The target was a translation factor.

Target sequence: MSFLKRLFRRSGEIASKKPVGKFKVDSVLDDGAISGEVLDGIIYSGYKLKPKGKKIVVPIMKIMRGKEEIEFAIEYDRVILLPEDKLKVEEGEILEVYAS

Starting antibody Fv, numbered sequentially along each chain: VH: EVQLQESGPSLVKPSQTLSLTCSVTGDSISRQAYSWIRKFPGNKLEYMGYILPRGSTKYHPSLKSRISITRDTSKNQYYLQLNSVTTEDTATYYCASFLLEVWGAGTTVTVSS VL: DIVLTQSPATLSVTPGDSVSLSCRASQSIDKKLHWYQQKSHESPRLLIKYTSKLASGIPSRFSGSGSGTDFTLSINSVETEDFGMYFCQQFSSTSMTFGGGTKLEIK

In silico complex, binder last:
Amino acid sequence: MSFLKRLFRRSGEIASKKPVGKFKVDSVLDDGAISGEVLDGIIYSGYKLKPKGKKIVVPIMKIMRGKEEIEFAIEYDRVILLPEDKLKVEEGEILEVYAS
Amino acid sequence: EVQLQESGPSLVKPSQTLSLTCSVTGDSISRQAYSWIRKFPGNKLEYMGYILPRGSTKYHPSLKSRISITRDTSKNQYYLQLNSVTTEDTATYYCASFLLEVWGAGTTVTVSS
Amino acid sequence: DIVLTQSPATLSVTPGDSVSLSCRASQSIDKKLHWYQQKSHESPRLLIKYTSKLASGIPSRFSGSGSGTDFTLSINSVETEDFGMYFCQQFSSTSMTFGGGTKLEIK
């Protein structure tokens, strides 16, 4: 029960009032991983992805550069984000990133 | 807005441990990463290391055996410890936000007998 | 390790002159190059982030350009408050380094 309540709170709750970064989607992989480029800000593992205009907010579990896991990504980095749950996003979409 | 202020001793003897505190206001240190930087006589800057929102750290390789960065989230402070100092550690020490957009005022530490 | 080489080490100018400061990286850092000013007895101040993005509150006479390994900070019509040290800095997931600095002084 508490896990499900936490999921519902995650989908409607953002840790900060403003996004701290932006991520442009290049492609979405079969496992739900999202390849793309950091356009703005700093993205740390544990931050949250939010498609613009949607209420769904999903934590970033890992950031990958090639096969190496990295702890953060900054503007101009091309990385793969592994979200906790699959997001419906499209190529070219700009995702907002929120602090945890 | 975020503000940072260093505190600690201005004089440390060789072989001792240098301990500095950075007090942060206007943001929670558990939400962002924070850094330590120093400026040597002669205007050379060195990025010493950082502490990430989840508490993990990374250090300049030349300091890795002597440096520790820690924090106390209840006090909203993070700390620098530098062991086994020599006169070559004489510098002005700064705390700063991760990408160095906000800096503390700096504190000058002299290592001398 | 990524080495940033700044040139010249010292630049003597008269107020009103326009100047360019160079920073060269030992390997490509894309546009992840940032510029700082430090006046005597002050903390460093961010001028330019990501090569060309003017930081908040910085006068428009400052500008940055470059990519890859060669970067330039330009000051159009130097003012008396501009004298001091200028540092370039790079920041990546693997390293964080500063250049050796350029001193801008009145002559």

All structures and binding outcomes here were predicted by computation, not measured.

## Mutant 1

VL Thr94→Asp replaced a CDR-L3 residue with no steady target contact. The mutant was predicted to bind much as the starting design did. Aspartate also stayed clear of the target, probably leaving its charge without a partner. It was not kept.

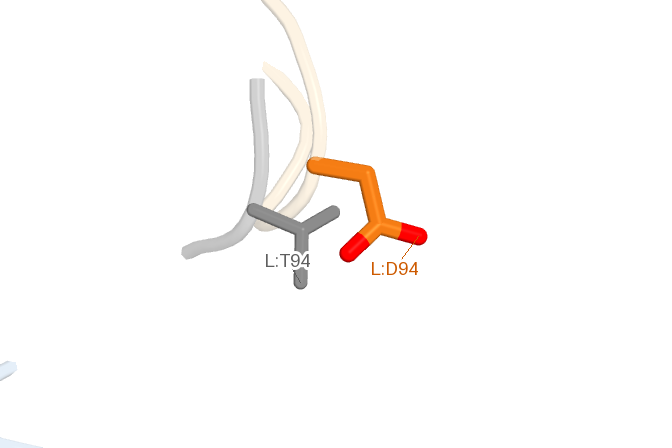
VL Thr94→Asp is shown with the old side chain gray and the new one orange; target residues, blue in close-ups, are too distant to appear. Dashes in these pictures mark polar contacts in a single prediction; the text goes by what most predictions agree on, which may be fewer bonds.

## Mutant 2

VH Phe98→Glu came with VL Phe91→Tyr. VH Phe98, in CDR-H3, had rested against target Ile42, Tyr44 and Phe72, and VL Phe91 against that same Phe72. The variant was expected to fall far short of the starting design in binding and was dropped. No reliable pose emerged. Burying a carboxylate in a hydrophobic patch was a plausible cause, but neither replacement was tested alone.

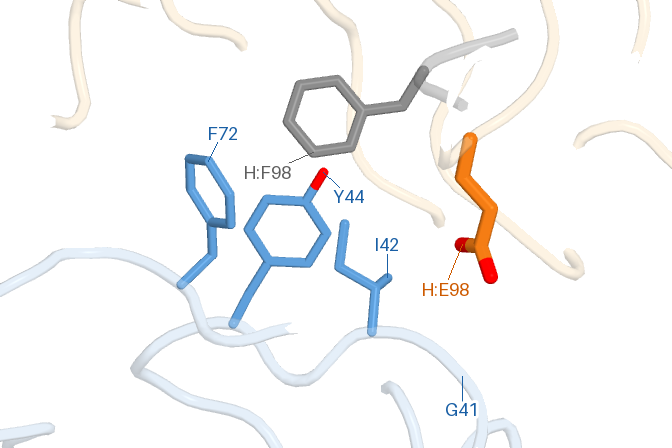
VH Phe98→Glu is shown with target Ile42, Tyr44 and Phe72.

## Mutant 3

VH Arg31→Lys was paired with VH Arg54→Ala. The first arginine had made a backbone hydrogen bond to target Tyr47, and the second had touched target Ser45. Under these replacements, predicted binding was essentially unaffected, and neither was kept. Lysine preserved the bond, while alanine gave up the Ser45 contact, which apparently mattered little.

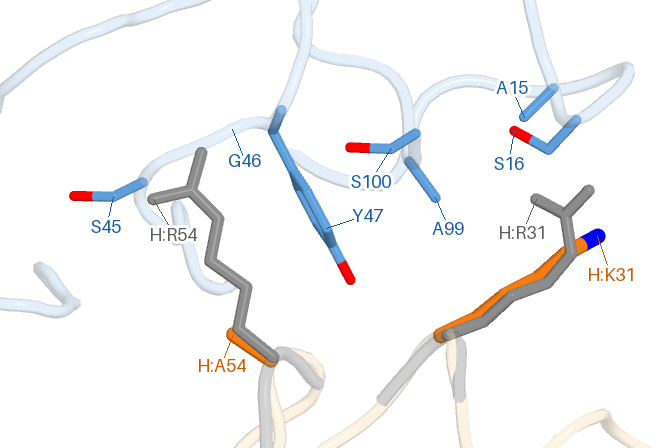
VH Arg31→Lys and Arg54→Ala are shown with target Ser45, Gly46 and Tyr47.

## Mutant 4

VL Lys32→His replaced a CDR-L1 lysine that lay against target Ile74 and Tyr76, formed a salt bridge with Asp77 and sat near the like-charged Arg65. Relative to the starting design, this made a roughly equivalent predicted binder, so lysine stayed. Histidine touched target Ile74 and hydrogen-bonded to the Glu75 backbone. That bond and reduced repulsion may have offset the lost salt bridge.

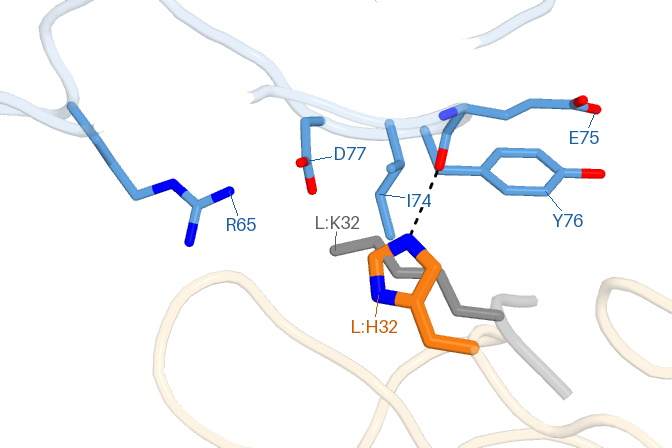
VL Lys32→His is shown with target Arg65 and Ile74 through Asp77.

## Mutant 5

VH Phe98→Tyr added a hydroxyl to the ring lying against target Ile42, Tyr44 and Phe72. By the model's reckoning, this was a far weaker binder than the starting design, and it was dropped. The complex could not be placed with confidence. The pocket probably lacked room or a polar partner for the hydroxyl.

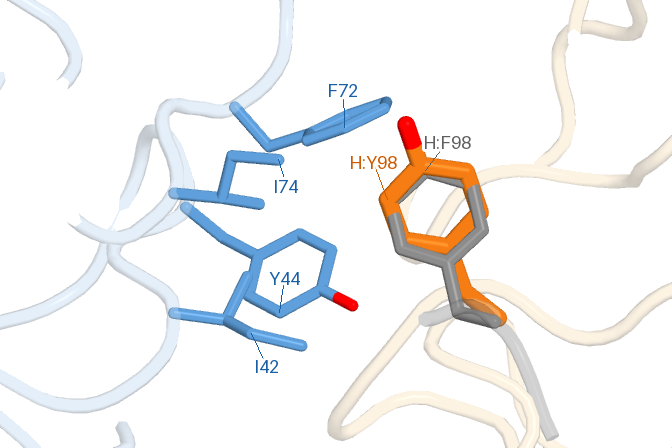
VH Phe98→Tyr is shown with target Ile42, Tyr44, Phe72 and Ile74.

## Mutant 6

VH Ala33→Trp and VH Leu52→Trp enlarged residues touching target Tyr44; the leucine also met target Glu71. The mutant was predicted to bind far less avidly than the starting design and was discarded. It gave no trustworthy pose, perhaps because two indole rings overcrowded the space around Tyr44.

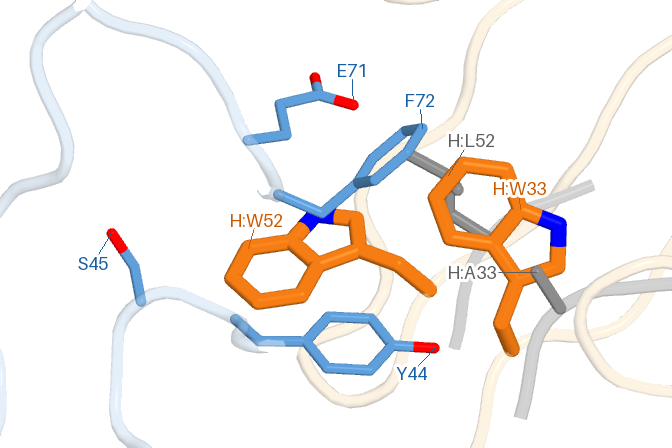
VH Ala33→Trp and Leu52→Trp are shown with target Tyr44, Glu71 and Phe72.

## Mutant 7

VL Ser93→Gln lengthened a CDR-L3 residue that only grazed target Arg65 and Phe72. The variant was expected to surpass the starting design in binding and became the best design so far. Glutamine lay against target Arg65, Ile70 and Phe72 and hydrogen-bonded to the Phe72 backbone and Asp77. Its reach and polar tip likely outweighed a contact lost between VH Leu52 and target Tyr44.

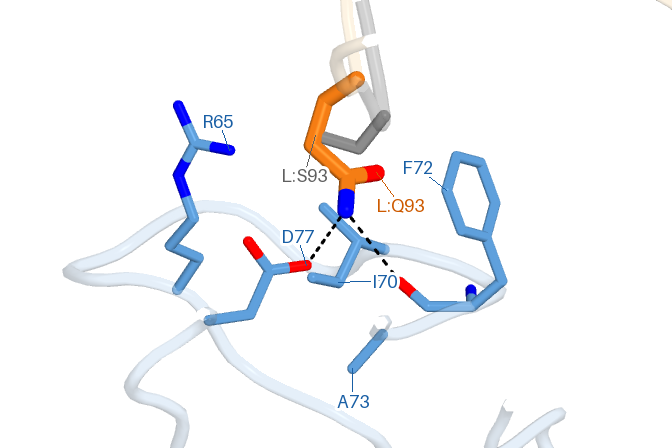
VL Ser93→Gln is shown with target Arg65, Ile70, Phe72 and Asp77.

## Mutant 8

VH Arg54→Ser, at the contact with target Ser45, accompanied VL Asp30→Gly, at a position with no steady contact. Modeled binding was about unchanged from the best design so far, and neither was kept. Serine hydrogen-bonded to target Glu71 instead, seemingly an even trade, and glycine remained unengaged.

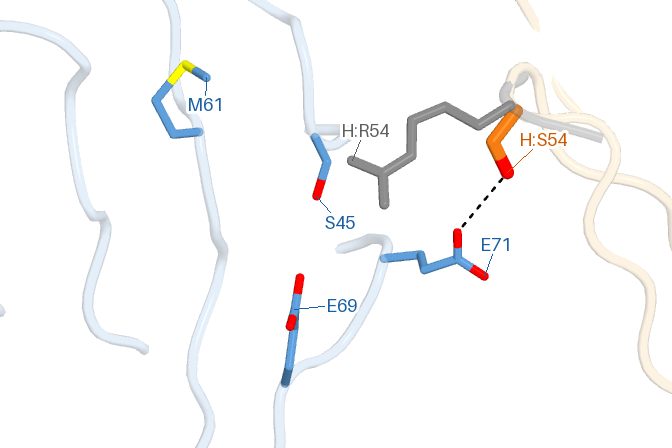
VH Arg54→Ser is shown with target Ser45 and Glu71.

## Mutant 9

VH Ala33→Gly was combined with VL Lys32→His. The alanine had touched target Tyr44 and made a backbone hydrogen bond to it; the lysine had met target Tyr76 and paired with Asp77. Relative to the best design so far, the pair made a better predicted binder, and both were carried forward.

Glycine kept the backbone bond, while histidine touched target Ile74 and bonded to the Glu75 backbone. VH Leu52 regained target Tyr44, and VL Lys53 settled against target Glu75. Removing the methyl group may have allowed closer seating. However, histidine had been tested alone only before VL Gln93 arrived, so neither replacement could take sole credit.

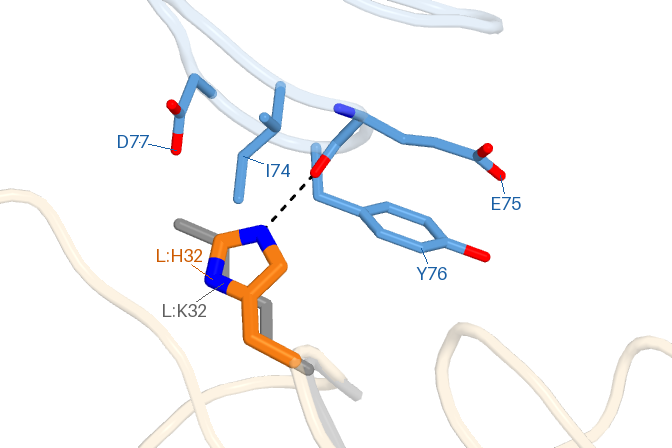
VL Lys32→His is shown with target Ile74 through Asp77.

## Mutant 10

VH Arg54→Ser and VH Ser56→Gly altered CDR-H2 residues that respectively touched target Ser45 and hydrogen-bonded to target Glu71. The model rated this about as good a binder as the best design so far, which stood. Glycine scarcely reached Glu71, but the new serine took over the bond, possibly compensating. VH Gln32 also gained contact with target Tyr44.

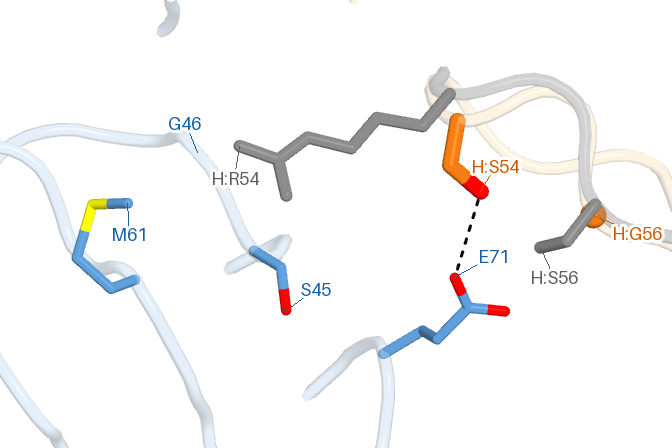
VH Arg54→Ser and Ser56→Gly are shown with target Ser45 and Glu71.

## Mutant 11

VL Ser92→Asn changed a residue that brushed target Phe72. The mutant was predicted to bind much as the best design so far did and was not kept. Asparagine made the same glancing contact, so its amide presumably found no partner.

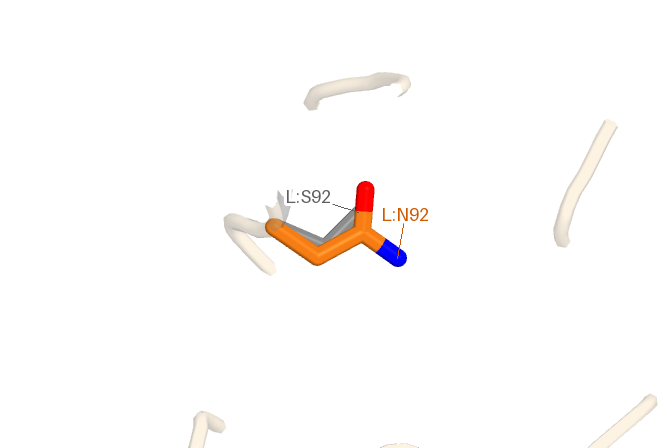
VL Ser92→Asn is shown with no target residue near enough to draw.

## Mutant 12

VH Gly33→Leu added a side chain where the backbone bonded to target Tyr44. The variant was expected to fall far short of the best design so far in binding and was rejected. The bond survived, but VH Phe98 lost target Tyr44 and Phe72, and VH Leu99 lost target Ile42. VH Phe98 now met target Ile74, and VH Leu52 met target Phe72, suggesting that the bulk had pushed the hydrophobic surfaces out of register.

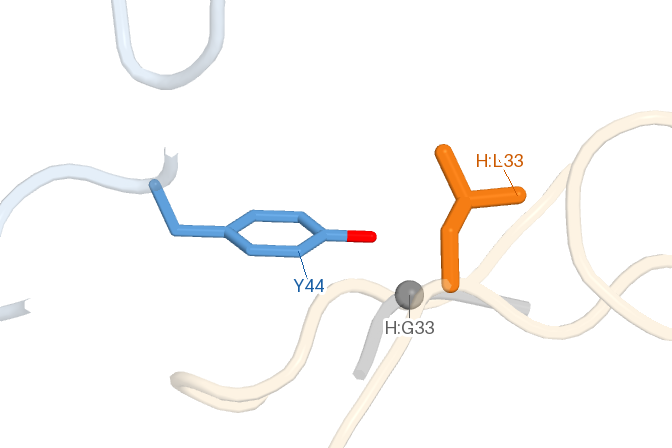
VH Gly33→Leu is shown with target Tyr44.

## Mutant 13

VH Arg54→Asn replaced the residue against target Ser45. Under this replacement, computed binding stayed level with the best design so far, and arginine remained. Asparagine hydrogen-bonded to target Glu71, as serine had. The position appeared to need neither length nor positive charge.

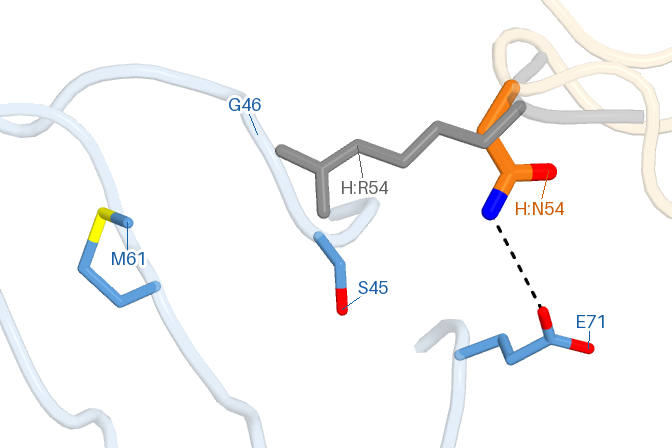
VH Arg54→Asn is shown with target Ser45 and Glu71.

## Mutant 14

VH Leu52→Lys came with VH Ser56→Gly. Leucine had rested on target Tyr44 and Glu71, and serine had hydrogen-bonded to that glutamate. Relative to the best design so far, the pair made a far poorer predicted binder and was dropped.

Lysine only skimmed Tyr44 and Glu71, forming no salt bridge, and glycine lost contact. VH Arg54 shifted from target Ser45 to the Gly46 backbone. Losing leucine's nonpolar surface was a likely cost, although, unlike in mutant 10, the Glu71 hydrogen bond also went unreplaced.

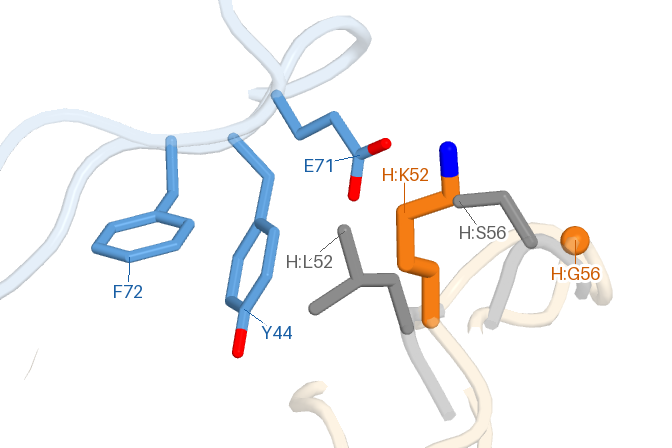
VH Leu52→Lys and Ser56→Gly are shown with target Tyr44, Glu71 and Phe72.

## Mutant 15

VL His32→Trp replaced the residue touching target Ile74 and bonding to the Glu75 backbone. By the model's reckoning, this was a weaker binder than the best design so far, and histidine stayed. Tryptophan kept the bond but lay against target Tyr76 and Asp77 instead of Ile74. VH Gln32 gained target Tyr44, and VH Leu52 gained target Phe72. Despite these additions, the larger ring probably fitted less well.

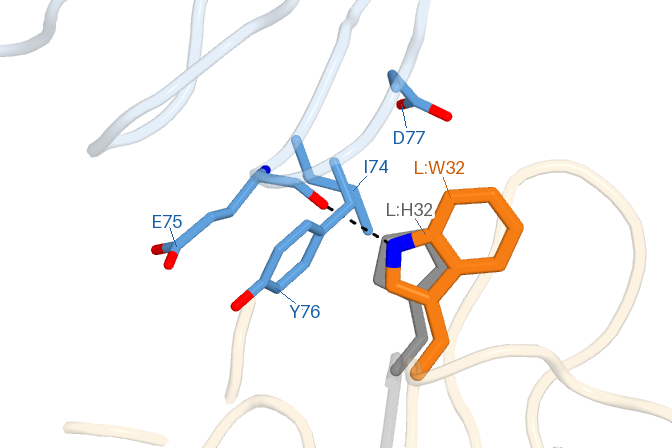
VL His32→Trp is shown with target Ile74 through Asp77.

## Mutant 16

VH Lys58→Leu and VL Thr94→Asp changed residues without lasting target contacts. The mutant was predicted to bind about as avidly as the best design so far and was set aside. Neither new residue engaged the target, which likely made the charge changes unimportant.

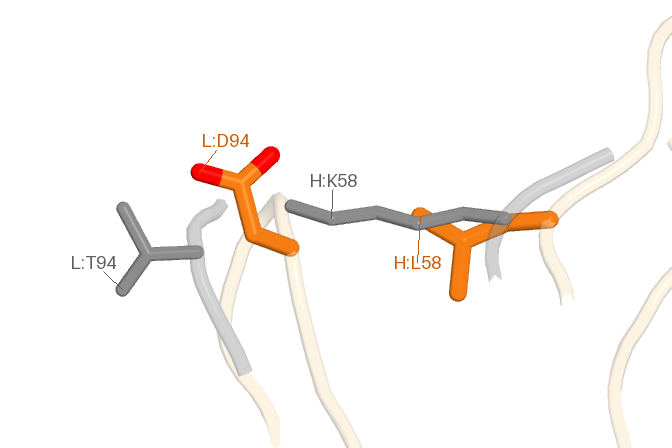
VH Lys58→Leu and VL Thr94→Asp are shown with no target residue in range.

## Mutant 17

VH Arg31→Lys replaced a residue that sat near the like-charged target Lys17 and made a backbone hydrogen bond to target Tyr47. The variant was expected roughly to equal the best design so far in binding and was not adopted. The bond persisted and the close approach to Lys17 disappeared, suggesting that the repulsion had been minor.

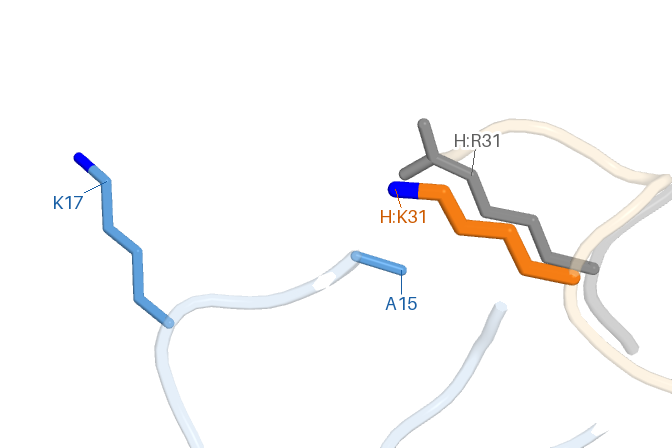
VH Arg31→Lys is shown with target Ala15 and Lys17.

## Final design

The overall best was mutant 9, carrying VH Ala33→Gly, VL Lys32→His and VL Ser93→Gln. It was predicted to bind far better than the starting design, with moderate confidence in the modeled interface.

Final sequence: VH: EVQLQESGPSLVKPSQTLSLTCSVTGDSISRQGYSWIRKFPGNKLEYMGYILPRGSTKYHPSLKSRISITRDTSKNQYYLQLNSVTTEDTATYYCASFLLEVWGAGTTVTVSS VL: DIVLTQSPATLSVTPGDSVSLSCRASQSIDKHLHWYQQKSHESPRLLIKYTSKLASGIPSRFSGSGSGTDFTLSINSVETEDFGMYFCQQFSQTSMTFGGGTKLEIK

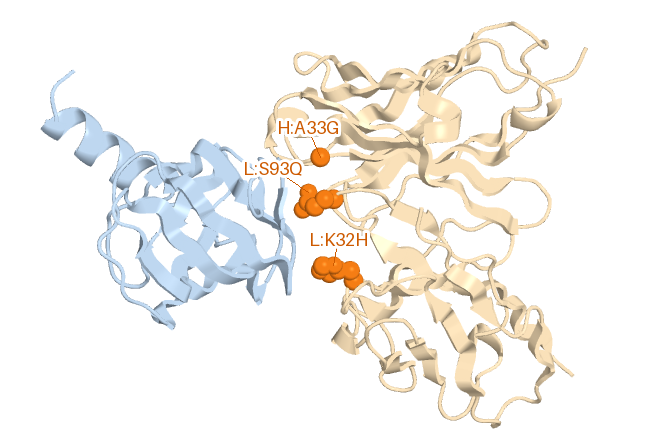
The final complex is shown with the target pale blue, the binder pale orange and side chains differing from the start as orange spheres.

## What the predictions favored

The predictions favored nonpolar cover for target Ile42, Tyr44 and Phe72, supplied by VH Phe98, Leu99, Leu52 and Pro53, beside a very small residue at VH 33. Along target Phe72 to Asp77, they favored polar side chains able both to pack and to hydrogen-bond to backbone: glutamine at VL 93 and, together with VH Gly33, histidine at VL 32.

They disfavored added polarity at VH 98, even a hydroxyl, as well as bulk at VH 33, tryptophan at VL 32, and lysine at VH 52 combined with glycine at VH 56. The replacements tried at VH 31, 54 and 58 and VL 30, 92 and 94 were tolerated but brought no predicted gain.